Biochemist: What surface does this minibinder cover on its target, a coenzyme Q-binding COQ10 START domain-containing protein from diatoms?

The target sequence is: MILDPSRWNIEHVTEIDAPIDDVWLVLININDWNWNAWTRLDAPSATTGVSGKLRASFDGDGTWTTYDFRFREVDNDKHLIEWGGSVAGGMLFKGRHSMRLEEIKPGTTRLMHVEEFGGLLPAFGAGLPYRKLDRNYRLMNEALKAHVERR

The 94-residue starting binder is: DQEIIEGAQFLLKQLAIARKRGIKYFARKLKALRRNGASEEEIEAAKQEKKEIMAEFKYSRKYLLQKIANKRNGIDDGDDEDDSYILMFYRANQ

Here is the predicted structure of the unmutated complex.
């Protein structure tokens, strides 16, 4: 076993049969993520540096845990939305959660859904249900795909 | 506040487990490096890595203990973002 905090990093790549602008509009409509059983956001806007509340349902069953979050980057040109946080200056924990879109061709979008972890807790697999989060992020991608493609 | 104290206590337990794993990891790493004839520079780099990791464990433990003490004494440390993440850890493990 290698001591590596990044071993729990999550990456899911999903192709969506919809134009990139259609997918992006759904993502940046952050207060209307009804398609998402695992994460809901409540913030004034999808803008770099804006703070809000994040609700997480680790089992996707309507049981919500609320905590604060802050957008680290929202870039409409790169189609990137990212938030994160830390405990003890990142020494104990650091997380960076991002979703980025790429246009493969007109009408087909690639979603890259990533979380990068740092600090002592991820290094030893402690603190979070990392396997459950990995599954949840895959299911989020599938739900977004289904939601956008129904149009 | 009480959930934040309980969250910090949970994280102290996780940190203690992680520290034990870290000590074993570096013992095995150093033993393997010596067995395989690693250079003095490689061995020293591993020792320095261990030293830095052990310092991080010490700091993180002190941080969590101070968080608990401050909450129990009604002292506002102004670190609401950390508190939110401590709560997330606690609630995620309920």
């Amino acid at each position: 076993m290698i001591l590596d905090p990044s071993r729990w990093n999550i990456e899911h790549v999903t192709e969506i049969d919809a134009p990139i602008d259609d997918v992006w509009l759904v993502l940046i409509n952050i207060n209307d993520w009804n398609w998402n059983a695992w994460t809901r956001l409540d913030a004034p806007s999808a803008t770099t540096g804006v703070s809000g509340k994040l609700r997480a349902s680790f089992d996707g069953d309507g049981t919500w845990t609320t905590y604060d979050f802050r957008f680290r980057e929202v870039d409409n040109d790169k189609h990137l939305i990212e938030w994160g946080g830390s405990v003890a200056g990142g020494m104990l924990f650091k997380g960076r959660h991002s979703m980025r879109l790429e246009e493969i061709k007109p009408g087909t979008t690639r979603l890259m859904h990533v979380e990068e972890f740092g600090g002592l807790l991820p290094a030893f697999g402690a603190g979070l249900p990392y396997r459950k989060l990995d599954r949840n992020y895959r299911l989020m991608n599938e739900a977004l795909k289904a939601h956008v493609e129904r149009r | 506040d009480q959930e934040i104290i309980e969250g910090a206590q949970f994280l102290l337990k996780q940190l203690a487990i992680a520290r034990k794993r870290g000590i074993k990891y570096f013992a095995r790493k150093l033993k393997a490096l010596r067995r395989n004839g690693a250079s003095e520079e490689e061995i020293e780099a591993a020792k320095q890595e261990k030293k830095e990791i052990m310092a991080e464990f010490k700091y993180s433990r002190k941080y969590l203990l101070q968080k608990i003490a401050n909450k129990r004494n009604g002292i506002d440390d102004g670190d609401d973002e950390d508190d939110s993440y401590i709560l997330m850890f606690y609630r995620a493990n309920q």

Structural biologist: Its three helices cover a largely hydrophobic surface, including the target's strand residues Tyr67, Val87, Leu92 and Phe93, its helical Leu120, Leu121 and Phe124, and nearby loops. Both the structures and the effects on binding are computed, with no experimental test. Each variant is compared with the template, the best design so far.

Biochemist: Binder Tyr63, in helix 2, rests against target Val87 and Ala88. Does Tyr63Lys strengthen or weaken the complex?

Structural biologist: Neither, by prediction, so the template stays. Lysine keeps only the contact with target Ala88, suggesting that the ring is dispensable.

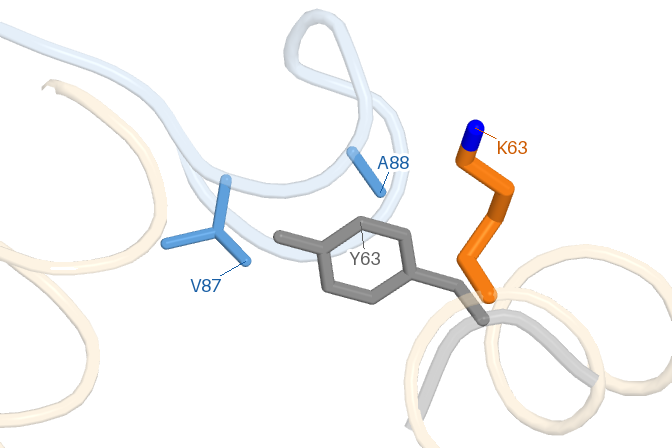
Tyr63Lys beside target Val87 and Ala88, with the old side chain gray, the new one orange and target residues blue. In every panel, a dashed line is a polar contact in that particular model; the text follows the consensus of the predictions, so the two can differ.

Biochemist: Binder Ala18 touches target Phe124, while Ile86 grazes target Val87. Do Ala18Val and Ile86Leu tighten or loosen the complex?

Structural biologist: The modelled complex is about as tight, and neither mutation is kept. Both conservative replacements retain their partners, which may explain why.

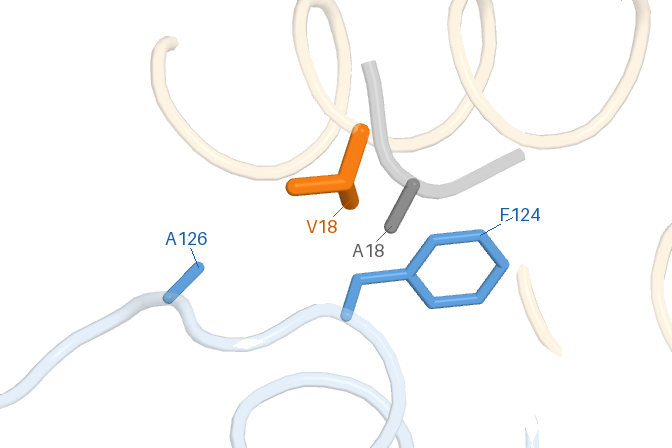
Ala18Val with target Phe124 and Ala126.

Biochemist: In helix 3, Phe89 meets target Phe93, Leu121, Gly127 and Leu128, and Arg91 meets target Thr65. Does Phe89Trp with Arg91Gln gain or lose affinity?

Structural biologist: Predicted affinity is roughly conserved, leaving the template unchanged. Both residues keep the same neighbours, so the larger ring apparently finds nothing extra to hold.

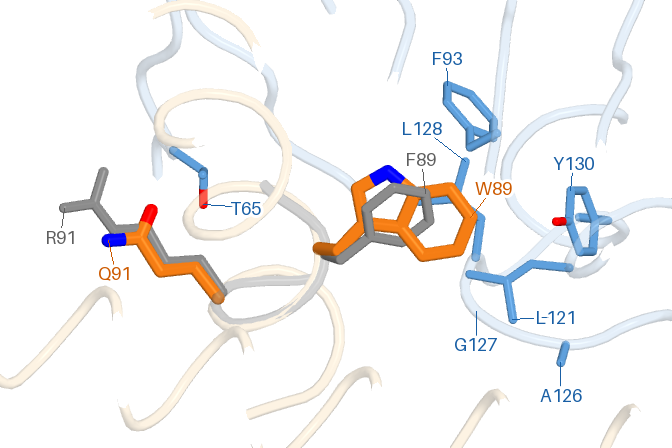
Phe89Trp and Arg91Gln with target Thr65, Phe93, Leu121, Gly127 and Leu128.

Biochemist: In that same hydrophobic patch, does Phe89Leu alone strengthen or weaken the complex?

Structural biologist: It is predicted to strengthen it, and this variant becomes the template. Leucine gives up target Leu121 but keeps the other partners. Binder Arg21 and Glu81 gain hydrogen bonds to the target backbone and binder Ile53 reaches target Phe124, though some other contacts go. Leucine may let the helices settle differently.

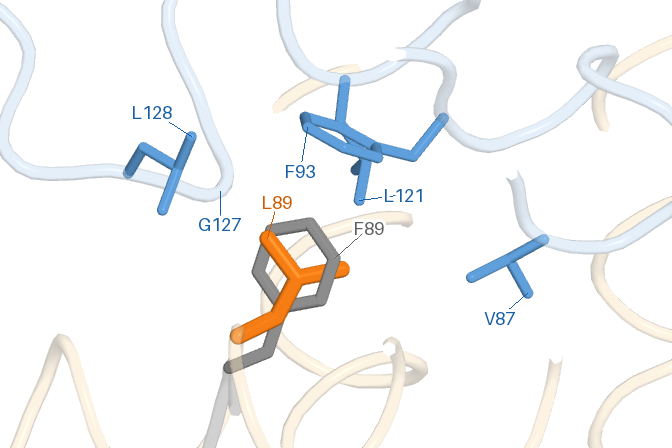
Phe89Leu with target Phe93, Leu121, Gly127 and Leu128.

Biochemist: Binder Ile53 now lies against target Phe124, and Ala92 against target Phe58. Do Ile53Tyr and Ala92Tyr tighten or loosen things?

Structural biologist: They loosen the modelled complex and are dropped. Tyr53 adds target Leu120, and Tyr92 adds target Tyr67 and Leu128, but binder Arg21 and Glu81 lose contacts. The added bulk may displace the binder, though neither mutation can be singled out.

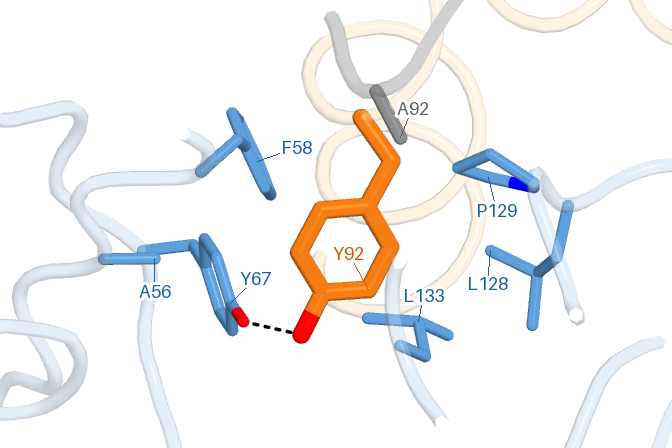
Ala92Tyr with target Phe58, Tyr67, Leu128 and Pro129.

Biochemist: Asp82, in binder helix 3, touches target Val87 and hydrogen-bonds to the backbone of target Ala88. Does Asp82Leu gain or lose affinity?

Structural biologist: It loses a great deal of predicted affinity, so aspartate stays. Leucine still touches target Val87, but its side chain cannot hydrogen-bond, which probably accounts for the loss.

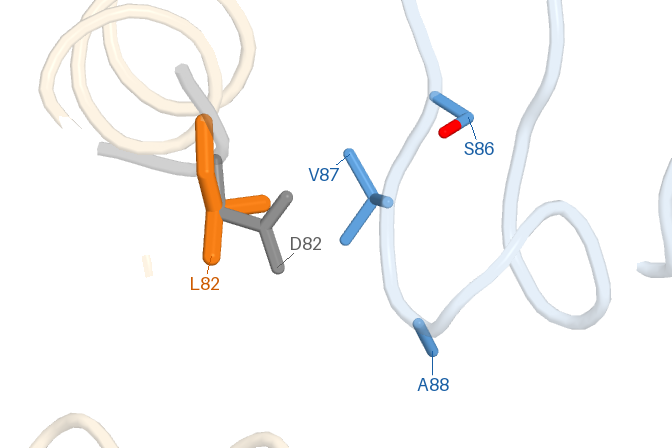
Asp82Leu with target Ser86, Val87 and Ala88.

Biochemist: Nearby, binder Ser84 hydrogen-bonds to target Asp68. Does Ser84Met strengthen or weaken the complex?

Structural biologist: Neither in the prediction, and serine remains. Methionine lies against target Asp68 and Phe69, perhaps making up in packing for the lost bond.

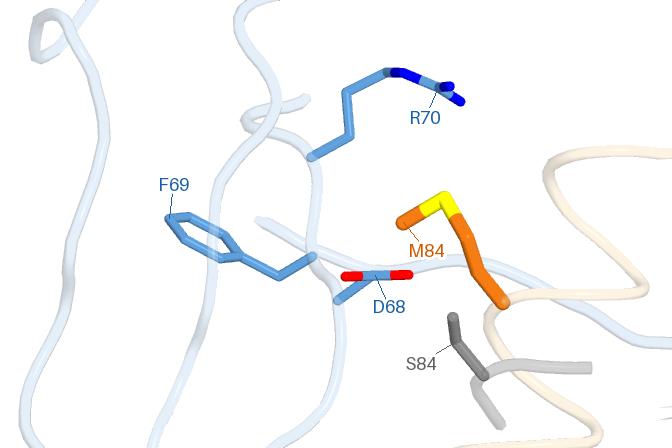
Ser84Met with target Asp68, Phe69 and Arg70.

Biochemist: Back at the aspartate bonded to target Ala88, does Asp82Arg tighten or loosen the complex?

Structural biologist: It loosens the modelled complex greatly and is discarded. Arginine only skims target Ser86 through Gly89, and the bond disappears. The backbone there probably needs a hydrogen-bond acceptor, which neither arginine's side chain nor leucine's supplies.

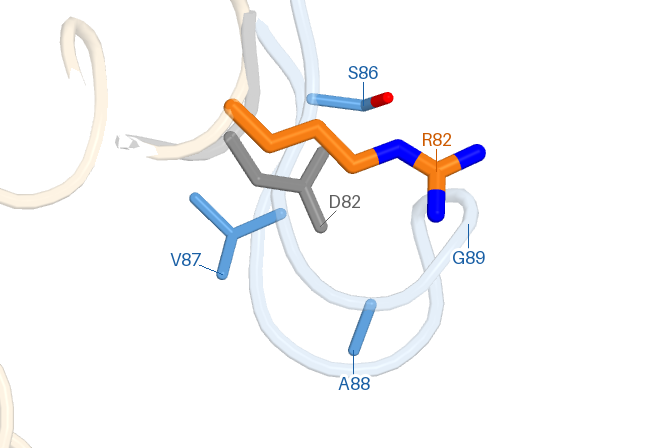
Asp82Arg with target Ser86, Val87, Ala88 and Gly89.

Biochemist: Leu64, in binder helix 2, sits against target Leu92. Does Leu64Phe gain or lose affinity?

Structural biologist: Computed affinity falls sharply, so leucine stays. The ring still meets target Leu92, but binder Glu81 loses its salt bridge to target Arg72, and binder Ile86 slips off target Val87. A rigid ring may fit poorly enough to shift helix 3.

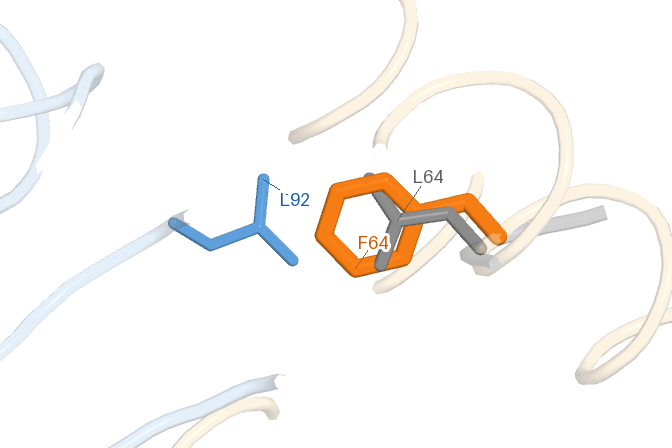
Leu64Phe with target Leu92.

Biochemist: Binder Arg21 hydrogen-bonds to the backbone of target Phe124 and Gly125. Binder Tyr85 covers target Gly84, Gly85 and Phe93, bonding to the backbone of that Gly85. Do Arg21Trp and Tyr85Trp strengthen or weaken the complex?

Structural biologist: They are predicted to weaken it and are not kept. The tryptophans preserve the packing but lose those hydrogen bonds. That is a plausible cause, although each mutation's share is unknown.

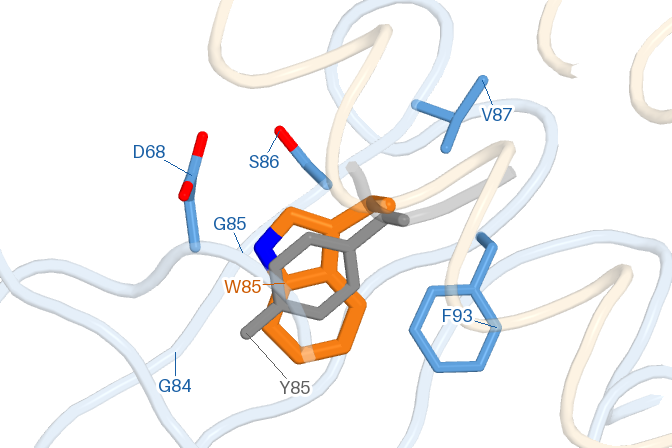
Tyr85Trp with target Gly84, Gly85 and Phe93.

Biochemist: Take that tyrosine again, along with binder Arg91, which touches target Thr65 and bonds to the backbone of target Thr66. Do Tyr85Met and Arg91Lys tighten or loosen the complex?

Structural biologist: They tighten it in the model, and both join Phe89Leu in the template. Met85 lies along target Gly85, Ser86, Val87 and Phe93, while Lys91 hardly reaches the target. Binder Leu87 also picks up target Tyr67. Flexible methionine may follow the strand better than a ring, but the gain belongs to the pair.

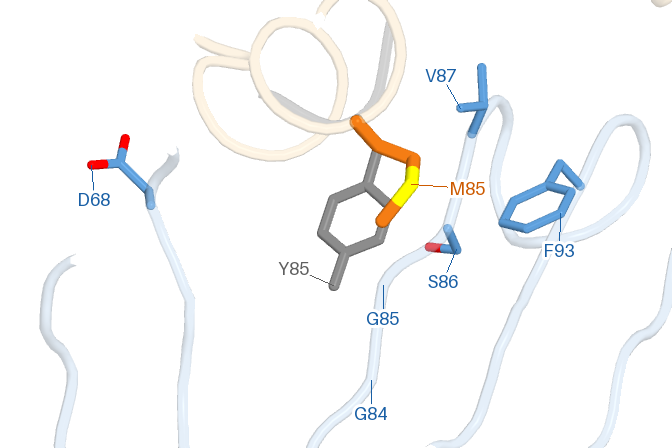
Tyr85Met with target Gly85, Ser86, Val87 and Phe93.

Biochemist: With Met85 on that strand and binder Ile86 against target Val87, does Met85Gln with Ile86Phe gain or lose affinity?

Structural biologist: It loses predicted affinity, and the template holds. Gln85 keeps target Gly85 and Val87 but leaves target Ser86 and Phe93, while Phe86 still meets target Val87. A polar amide may suit this greasy patch poorly, though the new ring could contribute.

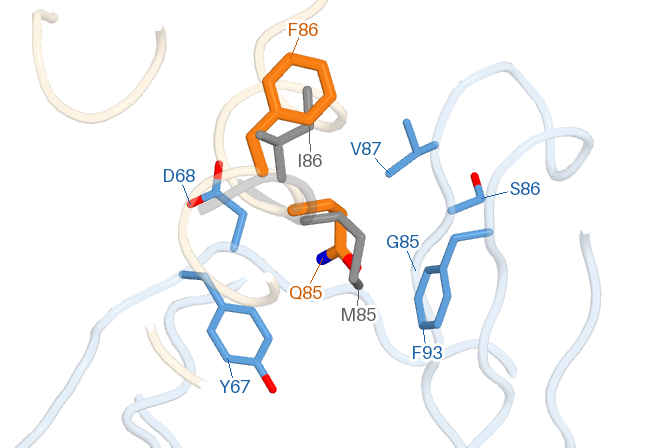
Met85Gln and Ile86Phe with target Gly85, Ser86, Val87 and Phe93.

Biochemist: Gln14, in helix 1, bonds to the backbone of target Gly127, and Ser60, in helix 2, touches target Leu92. Do Gln14His and Ser60Asn strengthen or weaken the complex?

Structural biologist: They weaken it greatly in the prediction and are dropped. His14 loses the bond and only brushes the target, while Asn60 contacts target Met91 and Leu92. The missing bond, a larger polar group among hydrophobic residues, or both could be responsible.

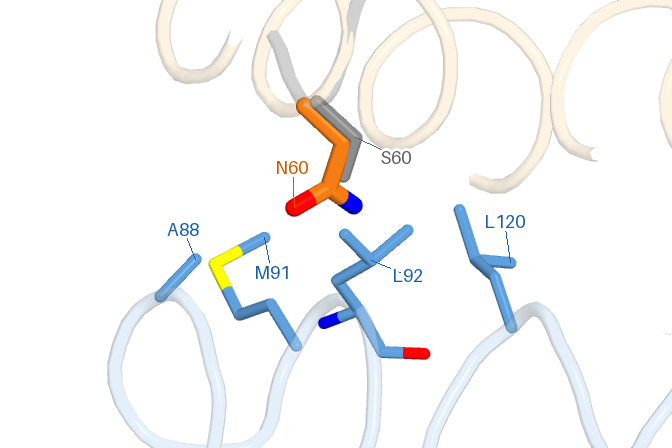
Ser60Asn with target Ala88, Met91, Leu92 and Leu120.

Biochemist: Binder Ile86 still leans on target Val87. Does Ile86Arg tighten or loosen the complex?

Structural biologist: It loosens the modelled complex, so isoleucine stays. Arginine reaches the same valine, but placing a charge against a nonpolar side chain is probably costly.

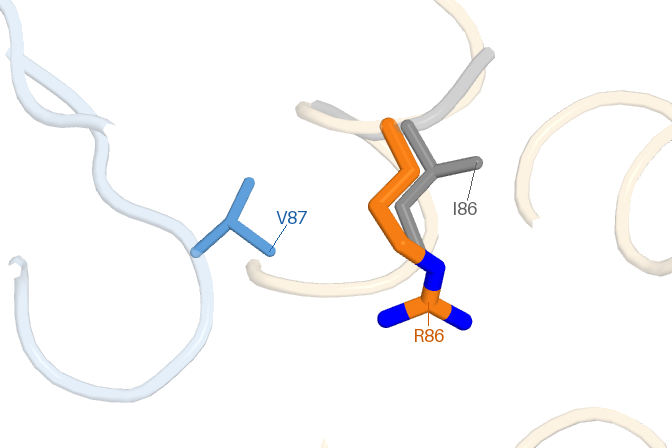
Ile86Arg with target Val87.

Biochemist: Binder Leu11 grazes target Leu92 and Leu121, and Asp82 holds the backbone of target Ala88. Does Leu11Val with Asp82Glu gain or lose affinity?

Structural biologist: Neither; expected affinity is about the same, and the template stands. Val11 settles against target Leu92, and Glu82 preserves the backbone bond. Despite the accompanying mutation, that fits a preference for a carboxylate here.

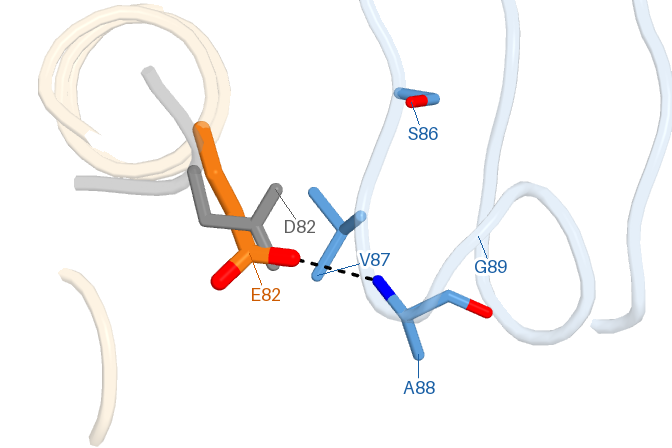
Asp82Glu with target Ser86, Val87, Ala88 and Gly89.

Biochemist: Which design ranks highest overall?

Structural biologist: The one carrying Tyr85Met, Phe89Leu and Arg91Lys. It is predicted to bind far better than the start, and its interface is modelled with confidence.

Its sequence is: DQEIIEGAQFLLKQLAIARKRGIKYFARKLKALRRNGASEEEIEAAKQEKKEIMAEFKYSRKYLLQKIANKRNGIDDGDDEDDSMILMLYKANQ

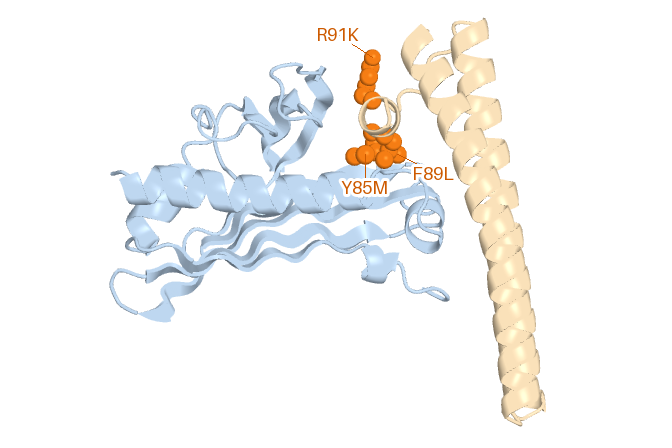
The final complex, with the target pale blue, the binder pale orange and the Tyr85Met, Phe89Leu and Arg91Lys side chains as orange spheres.

Biochemist: What does this target want from a binder?

Structural biologist: In helix 3, the predictions favor medium-sized nonpolar side chains: Met85, Ile86 and Leu89, over the patch formed by target Val87, Phe93 and Leu128. In helix 2, they favor Leu64 against target Leu92. They also favor hydrogen bonds to the target backbone, most clearly from a carboxylate at binder position 82, and possibly from Gln14 and Arg21, where the evidence comes from paired mutations. Binder positions 63, 84 and 91 appear more tolerant.

The predictions argue against removing that carboxylate, putting arginine at binder position 86 or phenylalanine at 64, and adding tyrosines at both 53 and 92. On this surface, a bigger side chain that touches more residues does not necessarily improve predicted binding.